# Nanobody variants against Mb2227c

The target was protein Mb2227c from Mycobacterium bovis.

Target sequence: MTVQNEPSAKTHGVILTEAAAAKAKSLLDQEGRDDLALRIAVQPGGCAGLRYNLFFDDRTLDGDQTAEFGGVRLIVDRMSAPYVEGASIDFVDTIEKQGFTIDNPNATGSCACGDSFN

Starting nanobody, numbered sequentially along the chain: QVQLQESGGGLVQPGGSLRLSCAASGFIIAMASMYWVRQAPEKGLEWVSTIEGLLGNPYYKDSVKGRFTVSRDNAKNTLYLQMNSLKPEDAAQYYCATEIREGKRDVPYRGQGTQVTVSS

In silico complex, binder last:
């Protein structure tokens, strides 16, 4: 039997859209901090049990998975990776919201409280 | 240099509305979490609202949920707090605040504040 599941250098579960990559790159360029990477992490919280955290980080931890999109490194820690597989990070600039968004198909439940994985 | 300047306070009747502004310079507000805090006479500083930097998600103290809305205009580098259905207990000096990473430390910054007075 041939094993065909070769991991790539990037996380299979998380994609940074062109809009999100361009926006993140622009922010890093304006601050002169091309040494930072974008990190997505999942933390305990809310009645559904998990919350996202998205931030620029200058550290690399053991087990981090890294991919590059448009000159921006996207890091997912090993503990968070299974929860965000297949997720997409986008950027929106609308009347109602200016910010990064996360679309996660693994989010199968929602809590009536509304503040965690829907 | 980092500077924060609040404006928009004033005197309103109960049930009225005000919009506070916080003009920021020296950093990009879209990269930092921004906070509104307030201080009433004989009380310490009280957290009111936060807007996250990258995700832009707002959070509110329970007593202001549904009445206050935090927002920002990243192009103008300005944070806002829309305050509706104001109550006498909302009267306070309001400050915007943030923490900026400088070297290995998070350095706190806060403006001079703007006064909100609620009376009939």
């Amino acid at each position: 039997m041939t094993v065909q599941n070769e991991p790539s250098a990037k996380t299979h579960g998380v994609i940074l859209t062109e809009a999100a990559a361009a926006k993140a790159k622009s922010l890093l360029d304006q601050e002169g901090r091309d040494d930072l990477a974008l990190r997505i992490a999942v933390q305990p919280g809310g009645c559904a049990g998990l919350r996202y955290n998205l931030f620029f980080d200058d550290r690399t931890l053991d087990g981090d998975q890294t991919a590059e999109f448009g000159g921006v490194r996207l890091i997912v820690d090993r503990m968070s990776a299974p929860y965000v597989e297949g997720a997409s990070i986008d950027f929106v600039d609308t009347i109602e919201k200016q910010g990064f968004t996360i679309d996660n198909p693994n989010a199968t439940g929602s809590c009536a409280c509304g503040d965690s994985f829907n | 240099q980092v500077q924060l300047q609040e404006s928009g306070g004033g005197l309103v009747q109960p049930g009225g509305s005000l919009r506070l502004s916080c003009a920021a310079s020296g950093f990009i507000i879209a990269m930092a979490s921004m906070y509104w805090v307030r201080q009433a006479p004989e009380k310490g500083l009280e957290w009111v609202s936060t807007i996250e930097g990258l995700l832009g998600n707002p959070y509110y103290k329970d007593s202001v949920k549904g009445r206050f809305t935090v927002s920002r205009d990243n192009a103008k580098n300005t944070l806002y707090l829309q305050m509706n259905s104001l109550k006498p207990e909302d009267a306070a000096q309001y400050y915007c605040a943030t923490e900026i990473r400088e070297g290995k430390r998070d350095v706190p910054y806060r403006g001079q504040g703007t006064q909100v007075t609620v009376s009939s």

Every structure and every effect on binding described here came from computation, not from experiment.

## CDR2 and the target's strands

L55N, in CDR2 of the binder, was predicted to disfavor binding relative to the starting design. The leucine had rested against target L54, F100 and I102, with its backbone hydrogen-bonded to target K97. The mutant could not be placed reliably on the target, but a polar amide was probably a poor match for these hydrophobic strand residues.

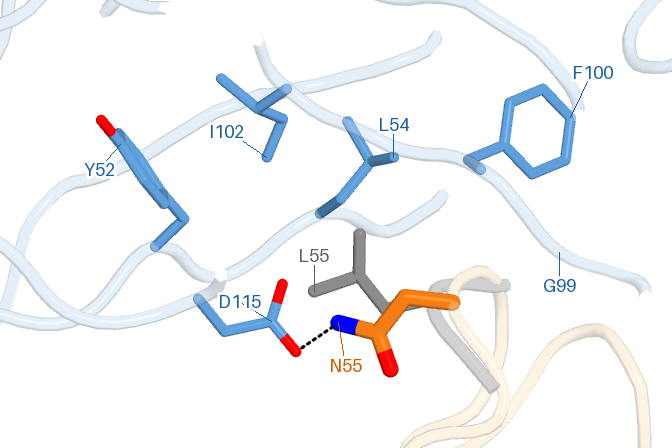
Close-up of L55N with target L54, F100 and I102, showing the old side chain in gray, the new one in orange and target residues in blue. Dashes in these pictures mark polar contacts in a single prediction; the discussion ignores those that don't recur across predictions.

The L55D mutant was modelled as a far weaker binder than the running best, still the starting design. Its position on the target was also uncertain. Burying a carboxylate among nonpolar side chains generally costs more than burying an amide, which may explain the larger penalty.

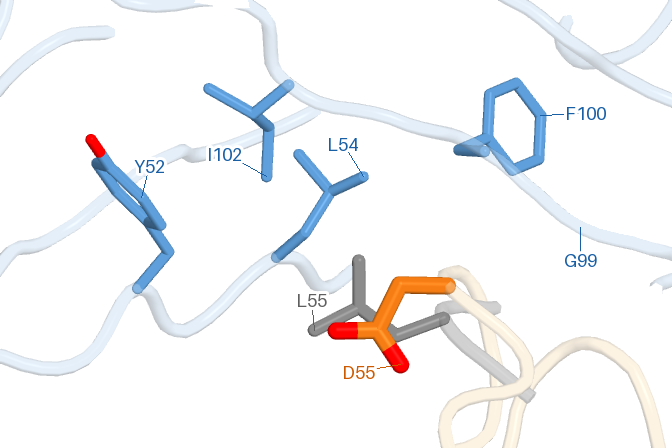
Close-up of L55D with target Y52, L54, F100 and I102.

The computed effect of L54K on binding was strongly unfavorable. Binder L54 had nestled among target L54, F55, F56 and F100 and shared a main-chain hydrogen bond with F100. No dependable pose emerged for the lysine mutant, whose charge was presumably ill suited to this largely aromatic patch.

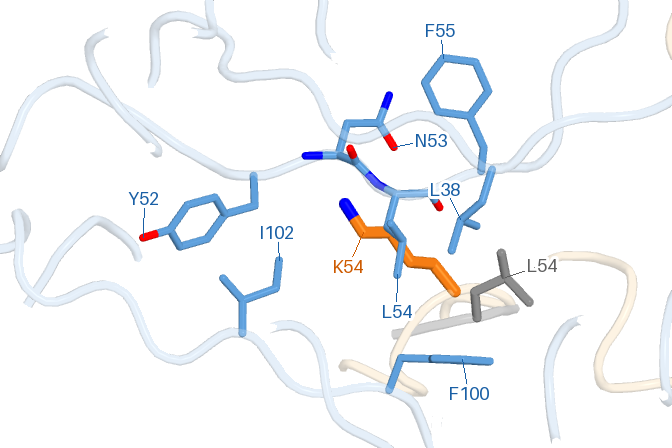
Close-up of L54K, laid onto the earlier design's pose, with target L54, F55 and F100.

Were the binder to take on L55I, the expected result would be essentially no change in binding. Isoleucine kept the contact with target L54 and the backbone bond to target K97, though it no longer reached F100 or I102. Hydrophobic character seemed to matter more here than exact shape. The running best kept its leucine.

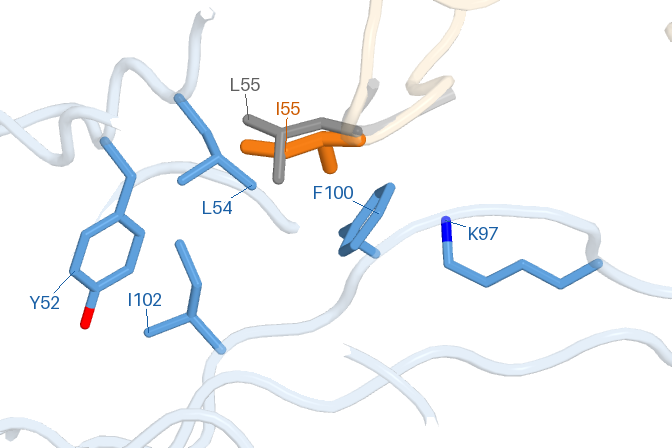
Close-up of L55I with target L54, K97, F100 and I102.

L54V was predicted to disfavor binding strongly. The leucine's contacts with target L54, F55, F56 and F100 gave way to an uncertain binding mode. Valine is hydrophobic but shorter and branched nearer the backbone, so it may have been unable to fill the same space.

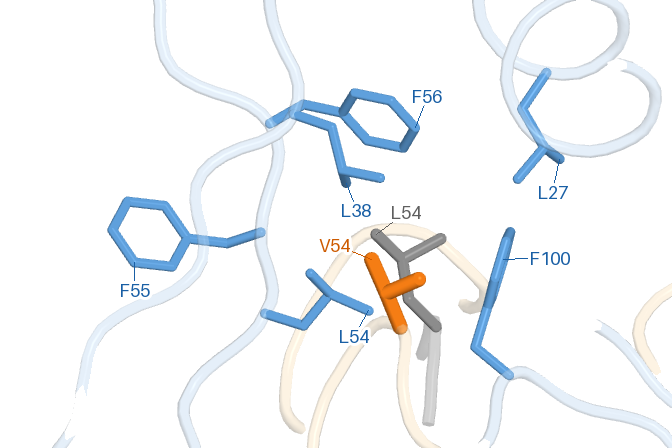
Close-up of L54V with target L54, F55, F56 and F100.

## CDR1 and the end of the target helix

The A32Y mutant was computed to be a far stronger binder than the running best, and replaced it. Alanine had made no lasting contact, and tyrosine only grazed target E31 and R33. Elsewhere, binder I28 gained a backbone hydrogen bond to target E31, and binder R101 gained one to target R33 along with a salt bridge to target D57. Binder N57 lost its bond to target K97. The tyrosine's own contacts seemed too light to explain the gain, so the ring may have helped to seat CDR1 and CDR3.

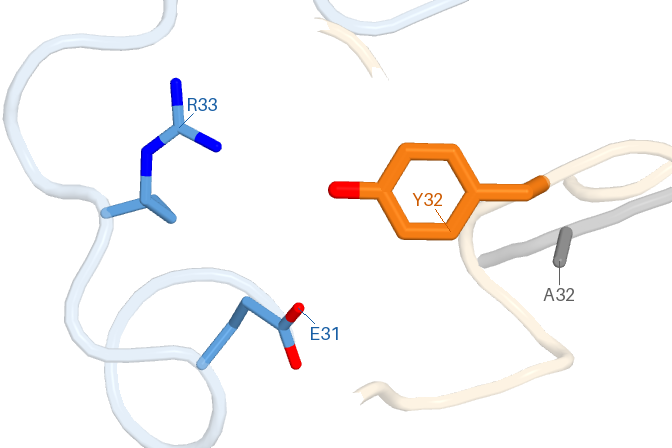
Close-up of A32Y with target E31 and R33.

## Contacts across the binding loops

On the A32Y background, the predicted effect of N57K on binding was unfavorable. The CDR2 asparagine had hydrogen-bonded to target D115, whereas lysine bonded to the backbone of target G114. Binder R101 also lost its contacts with target D57 and R59. These losses apparently outweighed a new contact between binder L55 and target Y52, and the relief of a like-charge approach between binder E52 and target D115.

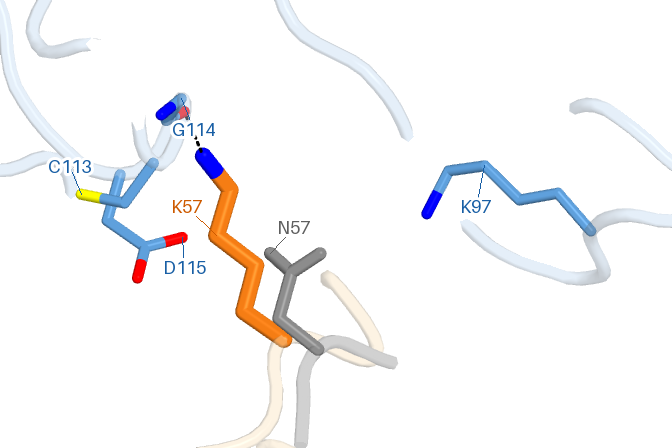
Close-up of N57K with target K97, C113, G114 and D115.

Introducing K104G into CDR3 improved the modelled binding, and A32Y/K104G became the running best. Glycine kept the backbone hydrogen bond to target D58 and gave up the lysine side chain's bond to that residue's main chain. The contacts did not explain the gain, although glycine's flexibility may have eased the loop's fit.

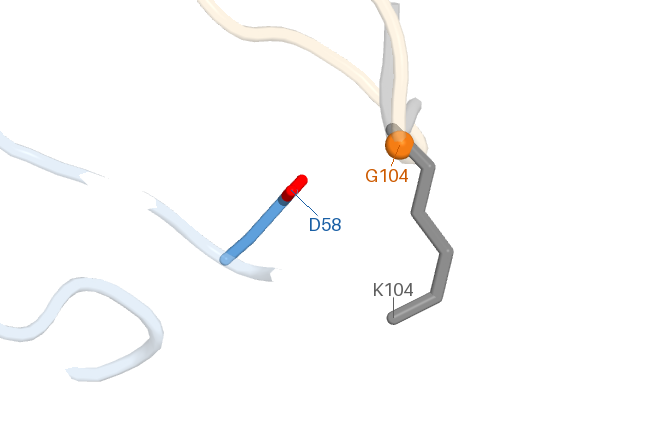
Close-up of K104G with target D58.

F27H, in CDR1, was predicted to have a roughly neutral influence on binding and was not kept. Both rings merely brushed target E31, which suggested that little depended on this contact.

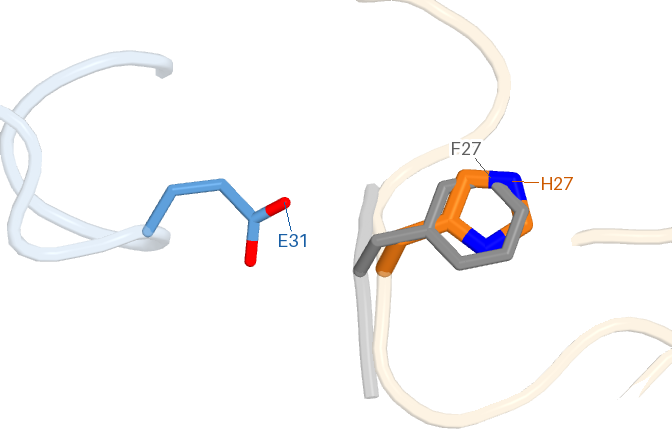
Close-up of F27H with target E31.

The L55S mutant was modelled as a weaker binder than the running best. Serine retained the backbone bond to target K97 but lost the packing against target Y52, L54, F100 and I102. New hydrogen bonds from binder N57 and Y59 to target K97 and D115, respectively, did not compensate, nor did a contact between binder R101 and target L36. Like asparagine and aspartate, serine pointed to a need for nonpolar bulk at this position.

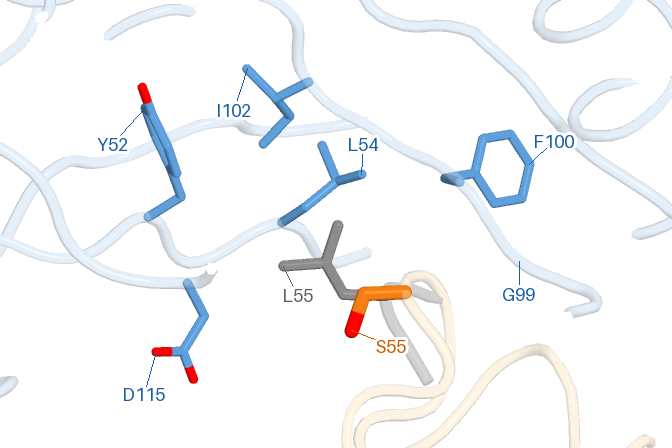
Close-up of L55S with target Y52, L54, F100 and I102.

## CDR3 and the target's charged loops

The computed effect of R101E on binding was unfavorable. Arginine had formed salt bridges with target D57 and D58 while lying against the like-charged target R59. Glutamate kept the backbone hydrogen bond to target R33 but brought a negative charge close to both aspartates, which probably repelled it.

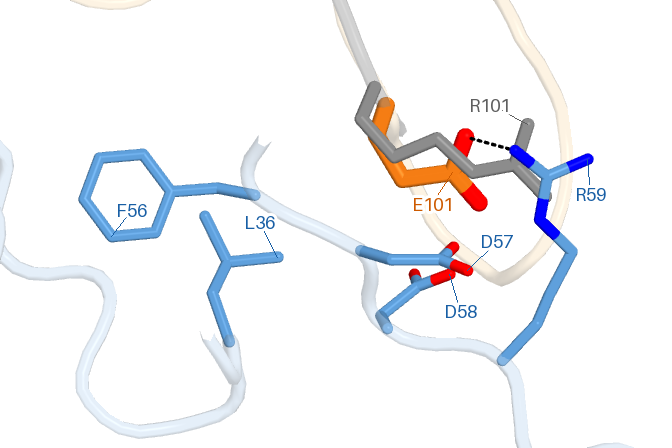
Close-up of R101E with target D57, D58 and R59.

Were the binder to carry R101Q, binding would be expected to stay about the same. Glutamine preserved the backbone bond to target R33 and lost the salt bridges, but it also removed the positive charge beside target R59, which now paired with binder D106. These changes may have cancelled out, and the edit was not carried forward.

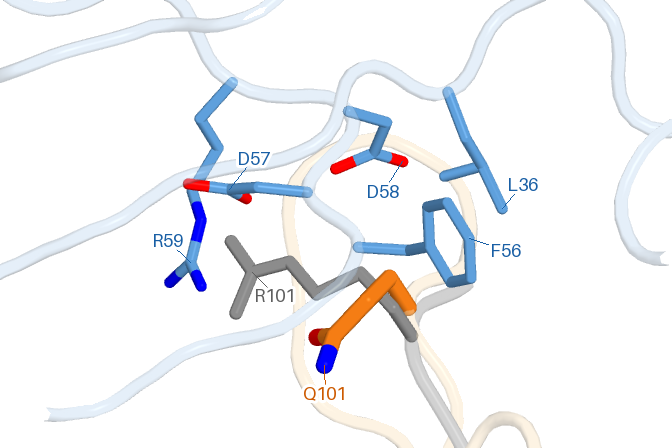
Close-up of R101Q with target D57, D58 and R59.

R101P was predicted to favor binding and joined A32Y and K104G in the running best. Proline gave up the arginine's salt bridges, kept the backbone bond to target R33 and fitted against target L36 and D58. Binder D106 again paired with target R59, and binder Y32 settled onto target E31. Since the D106 pairing had brought no net gain with glutamine, proline's packing or its restraint of the loop was the likelier source of the benefit.

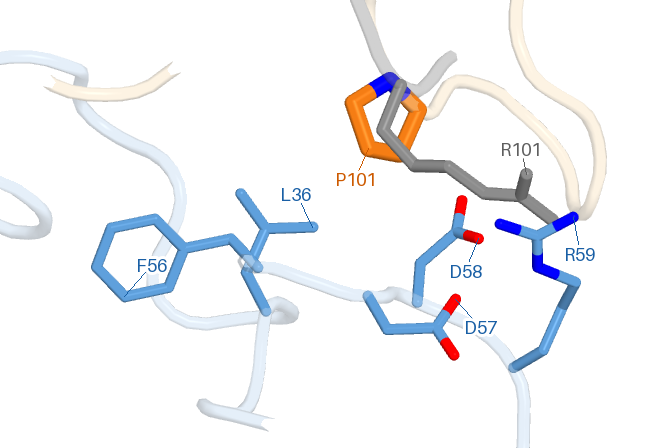
Close-up of R101P with target L36, D58 and R59.

## The aromatic patch beneath CDR2

The L54F mutant was computed to be a far weaker binder than the running best. Phenylalanine touched the same target residues as leucine and also reached target L38, but the main-chain hydrogen bond with target F100 disappeared. Binder Y32 and Y59 lost their packing against target E31 and R51, respectively. The larger ring may have propped the binder out of position, so that an added hydrophobic contact came at the cost of the wider fit.

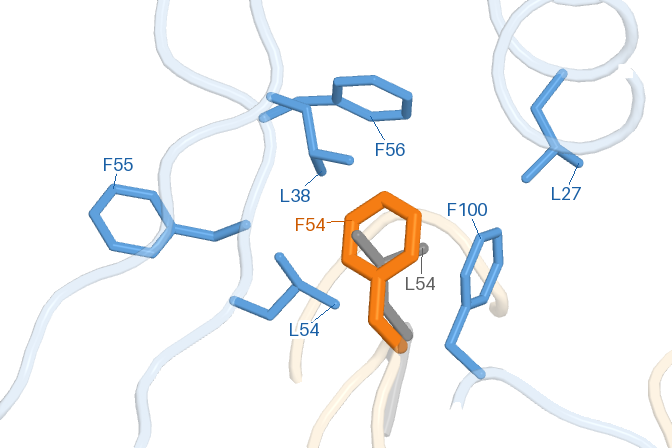
Close-up of L54F with target L38, L54, F55, F56 and F100.

## CDR3 around target D58

The modelled effect of P101L on binding was unfavorable. Leucine held the backbone bond to target R33 and the contact with target D58, but lay against D57 in place of L36. Binder Y32 also lost its packing against target E31. A nonpolar side chain alone therefore seemed unable to stand in for proline's compact, rigid ring.

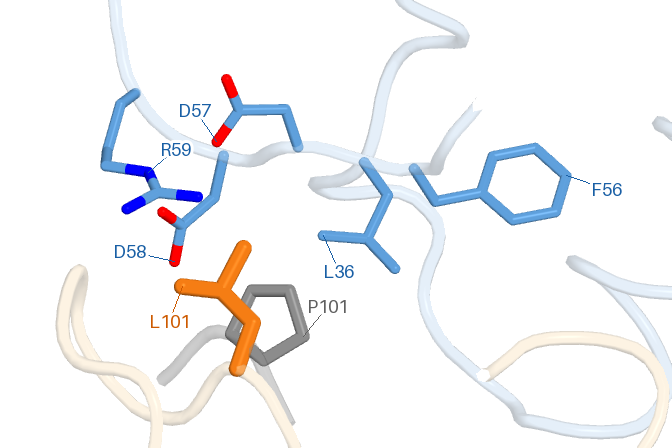
Close-up of P101L with target L36, D57 and D58.

Giving the binder E102D left predicted binding essentially unchanged, and the edit was not adopted. Glutamate had made only glancing contact with target R33 and D58. The aspartate mutant gained a backbone hydrogen bond to target D58, perhaps offset by the loss of the salt bridge between binder D106 and target R59.

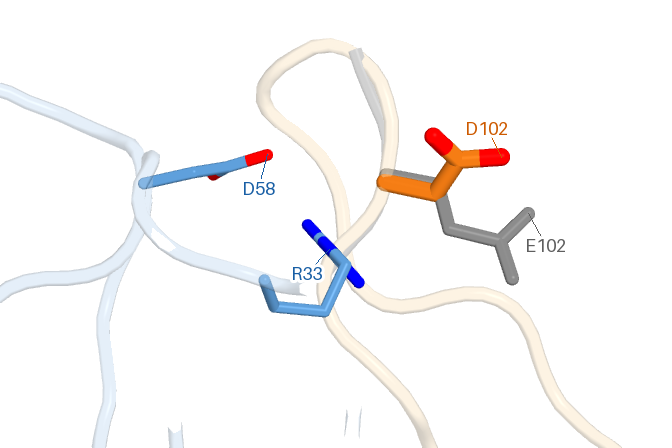
Close-up of E102D with target R33 and D58.

G104R was predicted to have little influence on binding, so glycine stayed. Arginine maintained the backbone bond to target D58 and added packing against target R59. Because this long, positive side chain was tolerated, the earlier gain from K104G could not be put down simply to removing bulk or charge.

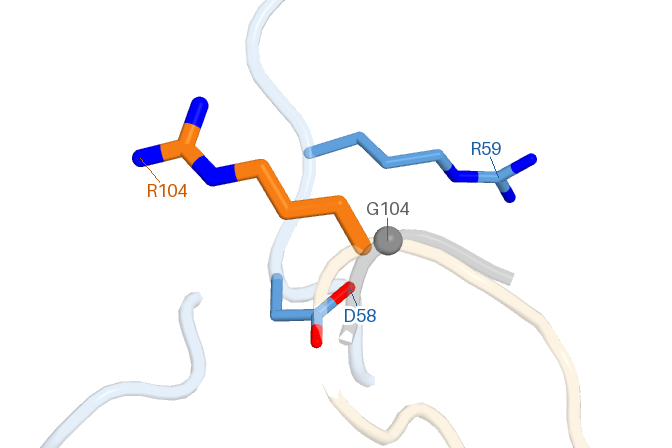
Close-up of G104R with target D58 and R59.

## The interface as a whole

The best design overall was A32Y/R101P/K104G, which had a confidently modelled interface and was predicted to bind far better than the starting nanobody.

Final sequence: QVQLQESGGGLVQPGGSLRLSCAASGFIIAMYSMYWVRQAPEKGLEWVSTIEGLLGNPYYKDSVKGRFTVSRDNAKNTLYLQMNSLKPEDAAQYYCATEIPEGGRDVPYRGQGTQVTVSS

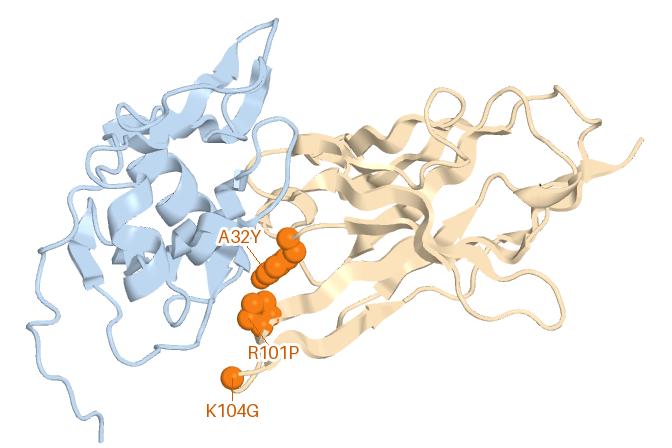
The whole final complex, with the target in pale blue, the binder in pale orange and the side chains changed by A32Y/R101P/K104G as orange spheres.

The predictions favored a hydrophobic CDR2 anchor on the target's strands. Binder position 54 was the most demanding of those varied. Leucine fitted target L54, F55, F56 and F100 while allowing a main-chain bond to F100, and lysine, valine and phenylalanine all fared far worse. Binder position 55 accepted leucine or isoleucine, whereas asparagine, serine and especially aspartate were disfavored. Beside this anchor, binder N57 bonded to target D115 and was preferred over lysine, while binder E52 and Y59, which were not varied, engaged target R51.

At the target helix, the predictions favored tyrosine over alanine at binder position 32. In the final model it packed against and hydrogen-bonded to target E31, alongside the helix contacts of binder I28 and M31. CDR3 relied largely on backbone hydrogen bonds, from binder P101 to target R33 and from binder G103 and G104 to target D58, supported by the salt bridge from binder D106 to target R59. Proline was the best residue tried at binder position 101, and glycine or arginine served at 104.

The choices to avoid, on these predictions, were polar or charged side chains in the hydrophobic anchor, a smaller or bulkier replacement for binder L54, and a negative charge at binder position 101 facing target D57 and D58.